# Refining a helical minibinder against a PLAT domain protein

The target is a PLAT domain-containing protein from Streptomycetaceae. All structures and effects described here come from a prediction model, not from measurement, and real binding may differ.

Target sequence: MTNQSHVDPPPAPTDEREQLGERARGVNEDGCQEGPCTDRQPTLYRADLFTLTGDGDNKDHDTGIYITVKTRDDRTLLASINNADSSGKDMTTYNDDSHHIVPLVVEAPGATKSNCDGFKVRMWIKTNGNDTWTIDDARVTLFFSDGTTLVAEKLGFSLTDDGDSVEFCSP

Starting design: LTLTEQRVLADDYNAMRRIIEGRIRRRRRRGLANPAKERRGLRNLRRQRRILERNASPEVIAQADREYAEALQ

Predicted structure:
């Protein structure tokens, strides 16, 4: 039962979950010349999803939310939530005009911030029956070791069918 | 909460404000006001404001309020 942190490398990740398959190379880093490289190489340690549900159609309690957060080139999975069970703790009913913050599983702790520029979010639902979820604002925030963030945001959309998806990128 | 986490919480609150208050103003302007929906949206904003006040410093909150006011200009 892995924390998937690089501190404890238990069994290898599965085919779909790539441990940091390739970090941005340190070849172009010059932070080691000034002391500890960690302060000069901001690295990913946390990712959150914020949603604001519109006042038209809520998310039913048994609709699961799924996200992958990948580098812009799709080669590195940075964070995810894989909720096949719509009864997940943070994915219950999202009422009209409600907001929720869902902590994502960080799949690539230590990815450098430069490698995360332009990161891509793919978000989809798994419904039990028909559901339409109107989302006024979806925002994924990546947190880095130097206290900075990167954000991807999409405004004003709906997810309406089992497997319906949206994709959006950070600037 | 770290300072960064507080700032993200404040940004989330400002996003809620912009969207919910904007929708209320737009509907009122168009003669489509819905008082029950307005009350619900404003209640959710007050709840989020209380969460922000419990978890963020006065300085972070003041900055968020300034940013929101400037964005309305």
């Amino acid at each position: 039962m892995t924390n998937q942190s690089h501190v404890d490398p238990p069994p290898a990740p599965t085919d779909e979950r790539e441990q940091l398959g390739e970090r941005a190379r340190g070849v172009n880093e010059d932070g080691c010349q000034e002391g500890p490289c960690t302060d000069r190489q901001p690295t990913l340690y946390r990712a959150d999803l914020f949603t604001l549900t519109g006042d038209g159609d809520n998310k039913d309690h048994d609709t699961g939310i799924y996200i992958t957060v990948k580098t812009r080139d799709d080669r590195t999975l940075l964070a995810s939530i894989n909720n096949a069970d719509s009864s997940g703790k943070d994915m219950t009913t999202y009422n009209d005009d409600s907001h929720h913050i869902v902590p994502l599983v960080v799949e690539a702790p230590g990815a450098t911030k430069s490698n995360c520029d332009g990161f891509k979010v793919r978000m989809w639902i798994k419904t039990n029956g028909n559901d339409t979820w109107t989302i006024d604002d979806a925002r994924v925030t990546l947190f880095f070791s130097d206290g900075t963030t990167l954000v991807a945001e999409k405004l004003g959309f709906s997810l309406t069918d089992d497997g319906d998806s949206v994709e959006f990128c950070s600037p | 909460l770290t300072l960064t986490e507080q700032r993200v919480l404040a940004d989330d609150y400002n996003a809620m404000r912009r969207i919910i208050e904007g929708r209320i103003r737009r509907r009122r302007r168009r003669g489509l006001a819905n008082p029950a929906k307005e009350r619900r949206g404003l209640r959710n904003l007050r709840r989020q404001r209380r969460i922000l006040e419990r978890n963020a410093s006065p300085e972070v909150i003041a900055q968020a309020d300034r940013e929101y006011a400037e964005a309305l200009q």

The 73-residue binder lays two helices against the target's strands and adjoining loops. On helix 1, Thr4 and Val8 pack against target Phe143, while Glu5 and Asp12 form salt bridges with target Arg46 and Arg139, respectively. Binder Met16, Ile19 and Ile20 gather around target Leu52. Farther along, binder Arg23 pairs with target Asp55, Asp97 and Asp136, and binder Arg27 also reaches Asp55.

From helix 2, Lys37, Arg40, Asn44 and Gln48 meet target Asp55, Asp96, Asp97 and His99, respectively. Each design below is compared with its parent, the best design up to that point.

## Design 1: E5R

The predicted effect of E5R on binding is negative. Glu5, on binder helix 1, pairs with target Arg46 and packs against target Phe143. Arginine gives up both contacts and rests on target Tyr45 as the binder shifts. The charge reversal probably turns attraction to Arg46 into repulsion, and the parent keeps its glutamate.

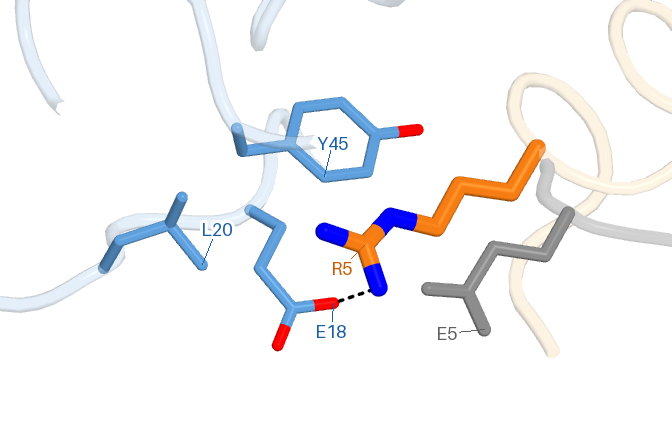
E5R near target Glu18, Leu20 and Tyr45, with the old side chain in gray, the new one in orange and target residues in blue. Dashes in these pictures mark polar contacts in a single prediction; the text follows the consensus of the predictions, so the two can differ.

## Design 2: I20V

The binder bearing I20V is predicted to underperform the parent. Ile20, on helix 1, touches target Leu52 and Asp97, whereas valine makes no lasting contact. One carbon shorter, it seems unable to reach that surface. Isoleucine stays.

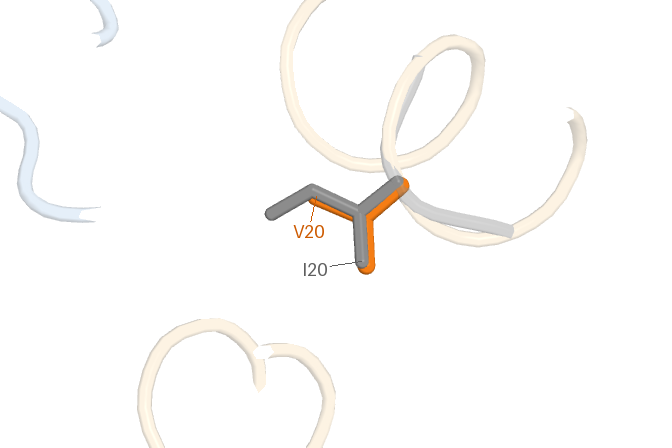
I20V, with no target residue near enough to be drawn.

## Design 3: V8I/R47Q

The model says V8I/R47Q greatly weakens the interface. Binder Val8 sits against target Thr141 and Phe143, and the larger isoleucine retains only Phe143. Position 47, on binder helix 2, has no stable contact as either arginine or glutamine. A poorer fit at position 8 is plausible, but this design cannot separate the substitutions. Neither is kept.

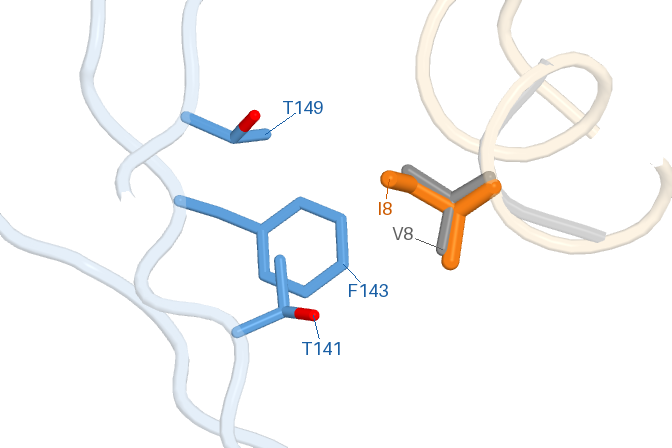
V8I beside target Thr141, Phe143 and Thr149.

## Design 4: R40N

The R40N variant is thought to leave the binder better able to bind the target. Arg40, on helix 2, packs against target Asp96 and forms a salt bridge with it. Asparagine hydrogen-bonds to the backbone of Asp96 instead, and binder Asn44 loses its bond to the backbone of target Asp97.

An exposed salt bridge can be worth little once the costs of shedding water and ordering a long side chain are paid, which may favor the compact amide. This design becomes the parent.

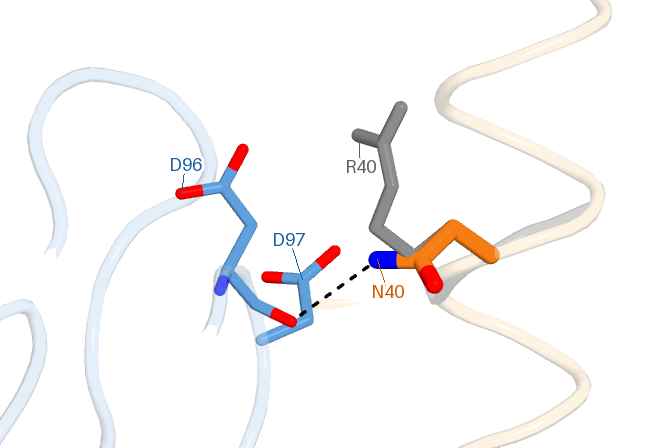
R40N beside target Asp96 and Asp97.

## Design 5: R27M/R30G

In summary, R27M/R30G is a predicted improvement. Methionine at position 27 of helix 1 gives up arginine's salt bridge with target Asp55. Position 30, in the binder's following loop, holds no contact before or after.

The binder resettles, gaining packing of Val8 on target Thr141 and Met16 on target Phe50, and a salt bridge from Arg18 to target Glu153. Binder Met16, Ile20 and Lys37 stop packing on target His99, Asp97 and Asp55, respectively. Thinning a crowded run of arginines or loosening the loop may allow better seating, though neither substitution can be credited alone. Both pass into the new parent.

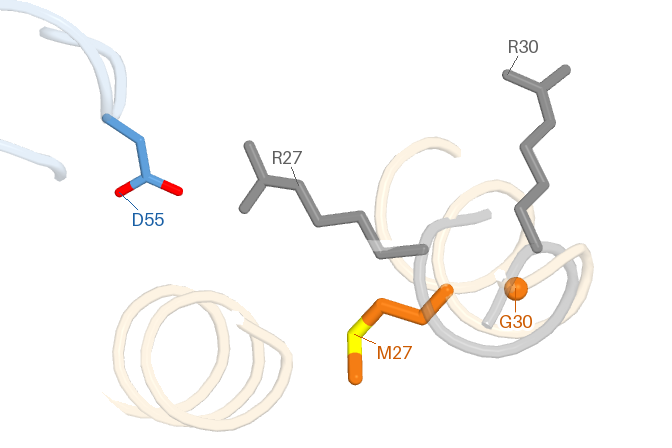
R27M/R30G, shown with target Asp55.

## Design 6: Q48N/L52Q

The computed effect of Q48N/L52Q on binding is strongly negative. In the parent, Gln48 of helix 2 packs on target Ser98 and His99 and hydrogen-bonds to the histidine's side chain and backbone. Binder Leu52, a turn away, also rests on His99.

The model cannot place this variant reliably, so its contacts are unknown. Shortening one side chain while making the other polar may undo the hold on His99. The pair is dropped.

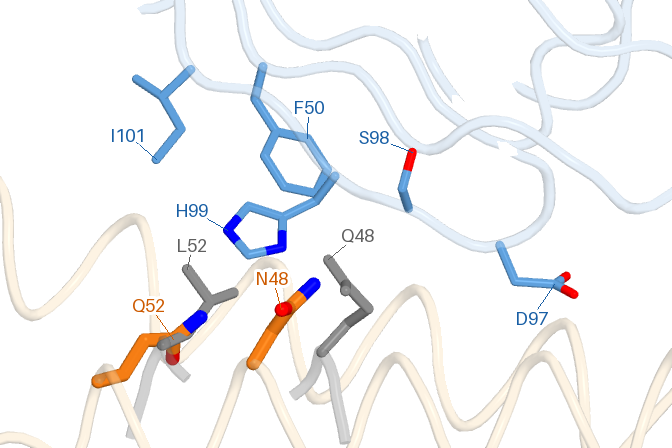
Q48N/L52Q laid onto the parent's pose, near target Phe50, Asp97, Ser98, His99 and Ile101.

## Design 7: L52Q

The binder bearing L52Q alone is predicted to fall far short of the parent. Glutamine loses leucine's contact with target His99, and the binder moves. Binder Leu45 comes away from target Leu52 and Asp97, and new helix 1 contacts with target His99, Asp137 and Phe143 do not compensate.

A nonpolar side chain covering the histidine ring appears to help seat helix 2. This substitution could account for the previous result by itself, and leucine is retained.

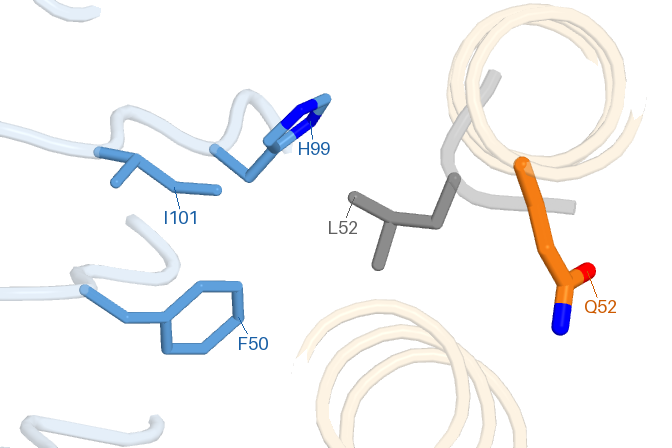
L52Q near target Phe50, His99 and Ile101.

## Design 8: R18N

The model says R18N weakens the interface severely. Arg18, on helix 1, forms a salt bridge with target Glu153 while lying near the like-charged target Arg139. Asparagine engages neither. As the binder shifts, its Val8 leaves target Thr141 and its Met16 regains target His99.

Arginine's reach or charge may help orient the helix, although the salt bridge need not be the whole reason. The parent is unchanged.

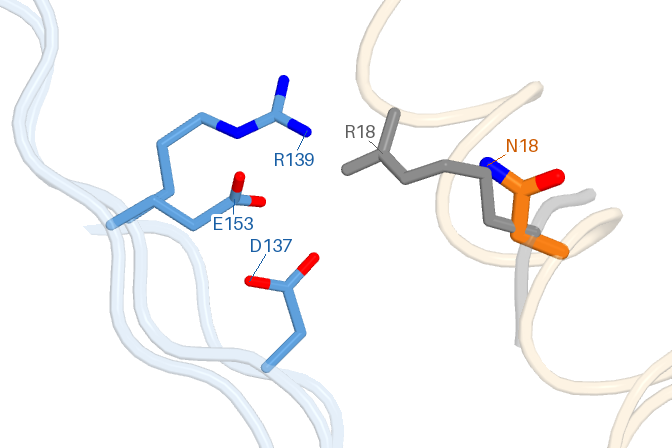
R18N with target Asp137, Arg139 and Glu153.

## Design 9: R23K/Q48R

The R23K/Q48R variant is expected to be much less able to bind the target. Binder Arg23 normally bridges target Asp55, Asp97 and Asp136, and binder Gln48 hydrogen-bonds to target His99. No trustworthy placement emerges for the variant.

Lysine keeps the charge but lacks arginine's broad guanidinium group for engaging several carboxylates, while arginine at position 48 may crowd His99. Either could be responsible, and neither is carried forward.

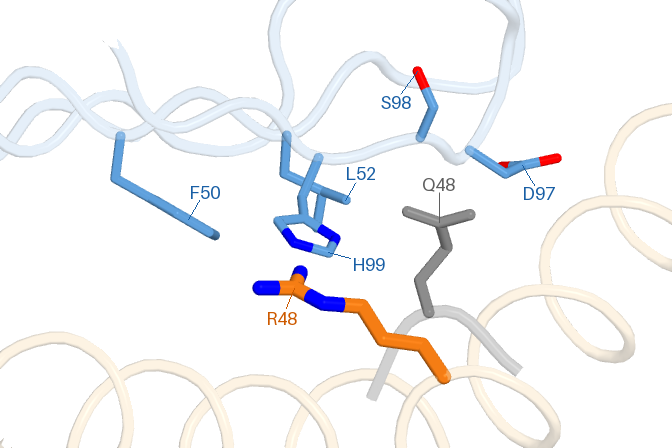
Q48R laid onto the parent's pose, near target Phe50, Leu52, Asp97, Ser98 and His99.

## Design 10: Q48V

Q48V amounts to a neutral change in predicted binding. Valine still packs on target His99, but loses glutamine's hydrogen bonds and its contact with target Ser98. In the shifted pose, binder Met16 trades target Phe50 for His99, Glu5 and Ile19 gain packing on target Phe143 and Asp137, and Arg18 lets go of target Glu153.

The hydrogen bonds at position 48 therefore look replaceable, perhaps because the new packing makes up for them. With no clear gain, Gln48 remains.

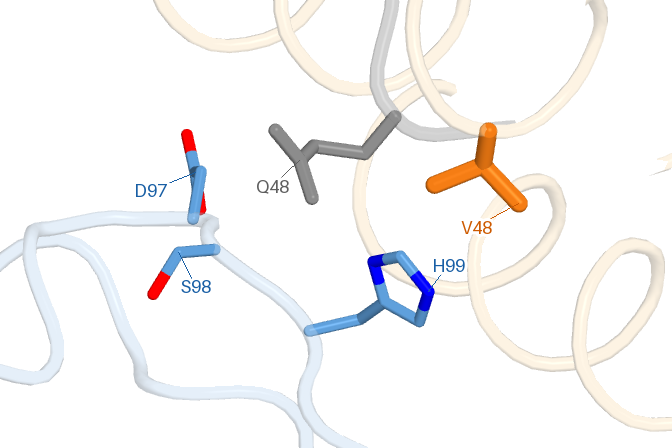
Q48V beside target Asp97, Ser98 and His99.

## Design 11: E38M

The predicted effect of E38M on binding is sharply negative. Glu38, on helix 2, lies close to target Asp55, so removing its charge might seem helpful. Yet methionine finds no stable contact and the binder shifts, parting its Thr4 from target Gly147 and its Arg18 from target Glu153.

The local contacts do not explain the loss. Glutamate may instead stabilize the binder's own arginine-rich helices, and it is kept.

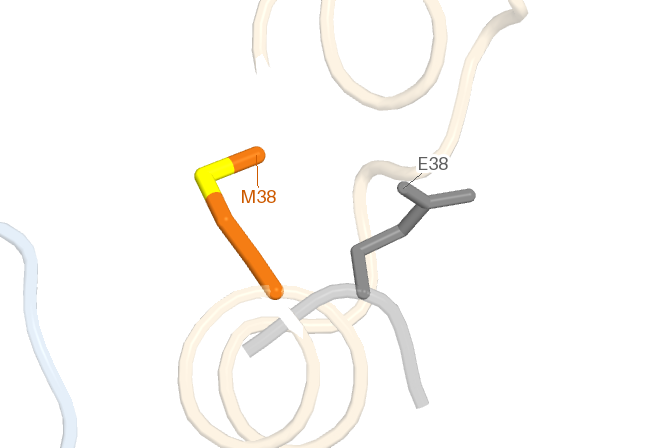
E38M, with no target residue within drawing range.

## Design 12: D12E

The binder bearing D12E is predicted to outperform the parent. Asp12, on helix 1, packs on target Phe50 and pairs with target Arg139. Glutamate keeps the packing but not the salt bridge, and the bridge from binder Arg18 to target Glu153 also disappears.

These contacts do not account for the gain. Glutamate generally favors helices more than aspartate does, and its extra methylene may sit better against the aromatic ring. This design is the new parent.

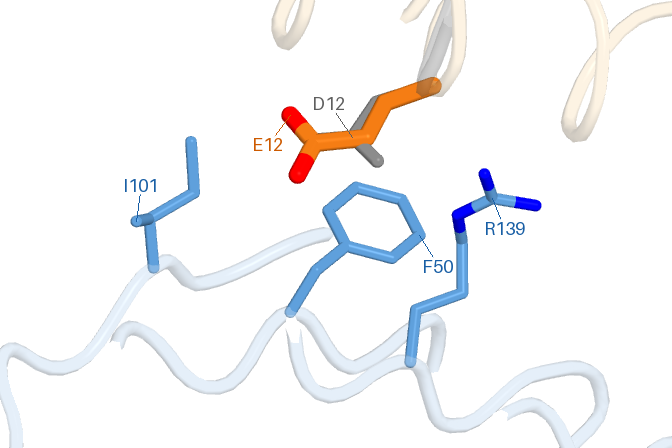
D12E with target Phe50, Ile101 and Arg139.

## Design 13: E12W/A15V

The model says E12W/A15V greatly weakens the interface. Tryptophan at binder position 12 extends the contact from target Phe50 to Asp48 and Ile101. Binder Ala15 only grazes target Asp137, Arg139 and Glu153, whereas valine presses on Asp137.

The binder shifts, adding packing around target His99 but separating its Leu45 from target Leu52. Extra bulk on neighboring turns of helix 1 may disturb the wider fit, though the blame cannot be divided. Both substitutions are discarded.

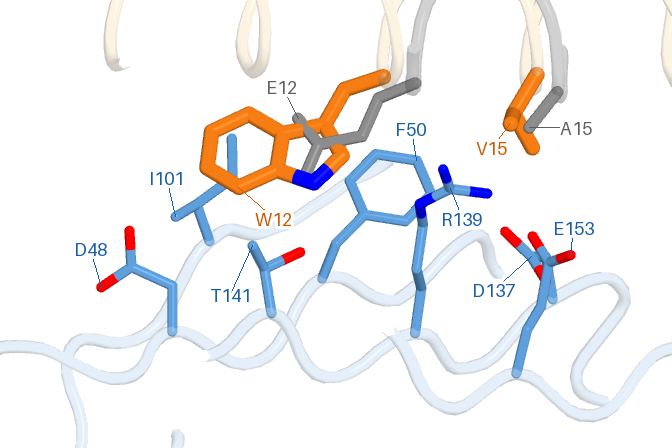
E12W/A15V among target Asp48, Phe50, Ile101, Asp137, Arg139, Thr141 and Glu153.

## Design 14: V8I

The V8I variant is thought to leave the binder far less able to bind the target. Tested alone on the current parent, isoleucine holds neither target Thr141 nor Phe143. The pose changes, and binder Met16 loses target Phe50.

Together with design 3, this suggests a snug site that suits valine and has no room for another carbon. Val8 stays.

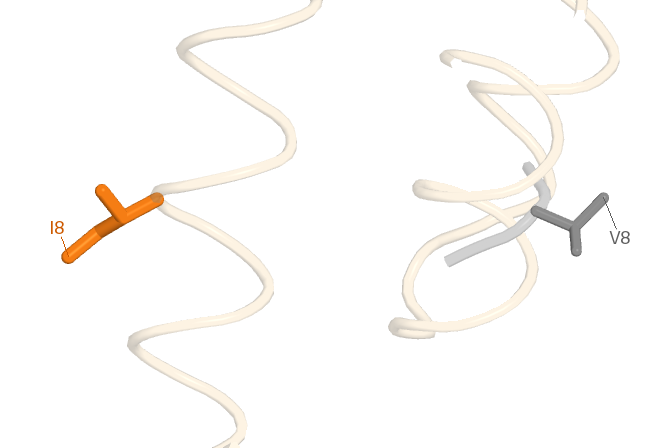
V8I, with no target residue close enough to show.

## Design 15: A15E/L52V

Overall, A15E/L52V is a large predicted setback. Glutamate at binder position 15 puts a negative charge beside target Asp137 and Glu153. Valine at binder position 52 loses leucine's contact with target His99. Helix 1 gains some packing as the binder moves, but binder Lys37 loses its hydrogen bond to the backbone of target Asp55.

Charge repulsion and insufficient reach are both plausible causes, and this design does not distinguish them. Neither substitution is adopted.

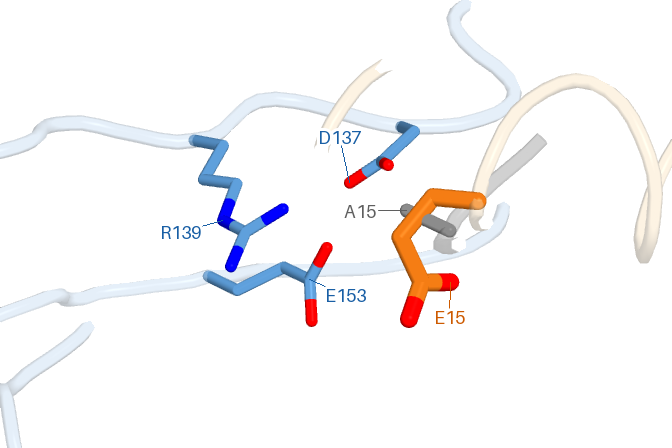
A15E near target Asp137, Arg139 and Glu153.

## The resulting binder

The best design overall is design 12, which carries D12E/R27M/R30G/R40N. It is predicted to bind far better than the starting design, and its interface is modelled with confidence.

Final sequence: LTLTEQRVLADEYNAMRRIIEGRIRRMRRGGLANPAKERNGLRNLRRQRRILERNASPEVIAQADREYAEALQ

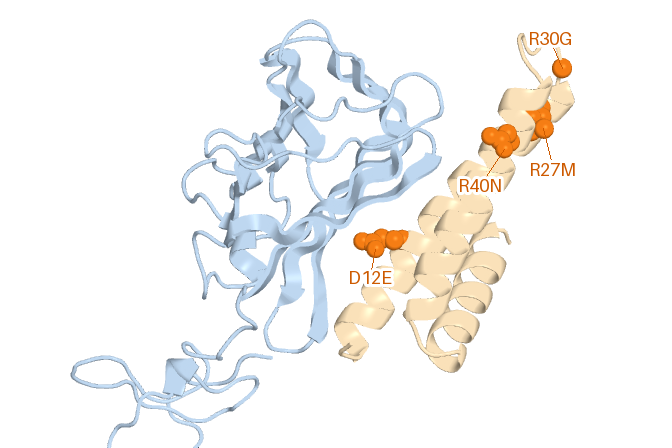
The final complex, with the target in pale blue, the binder in pale orange and side chains that differ from the start as orange spheres.

## What this target wants from a binder

The predictions favor closely fitted packing along helix 1: Thr4 against target Phe143 and Gly147, valine at position 8 against target Thr141 and Phe143, and Met16 and Ile19 over target Leu52. Glutamate suits position 12, on target Phe50, and isoleucine fares better than valine at position 20. On helix 2, Leu45 covers target Leu52 and Asp97, while Gln48, Ile51 and Leu52 surround target His99. Position 48 accepts valine, but binder position 52 appears to need leucine's nonpolar reach.

Charge is favored selectively. The best design keeps Glu5 opposite target Arg46, Lys37 at the backbone of target Asp55, and Arg23 among target Asp55, Asp97 and Asp136, although Arg23 is never varied alone. Asparagine is preferred to arginine at position 40, and the arginines at 27 and 30 can be replaced together.

The predictions argue against reversing the charge at position 5, enlarging Val8 or making binder Leu52 polar, and, from paired substitutions only, against adding bulk or negative charge at position 15. They also favor keeping binder Arg18 and Glu38 despite their like-charged neighbors on the target, since replacing either carries a large predicted cost.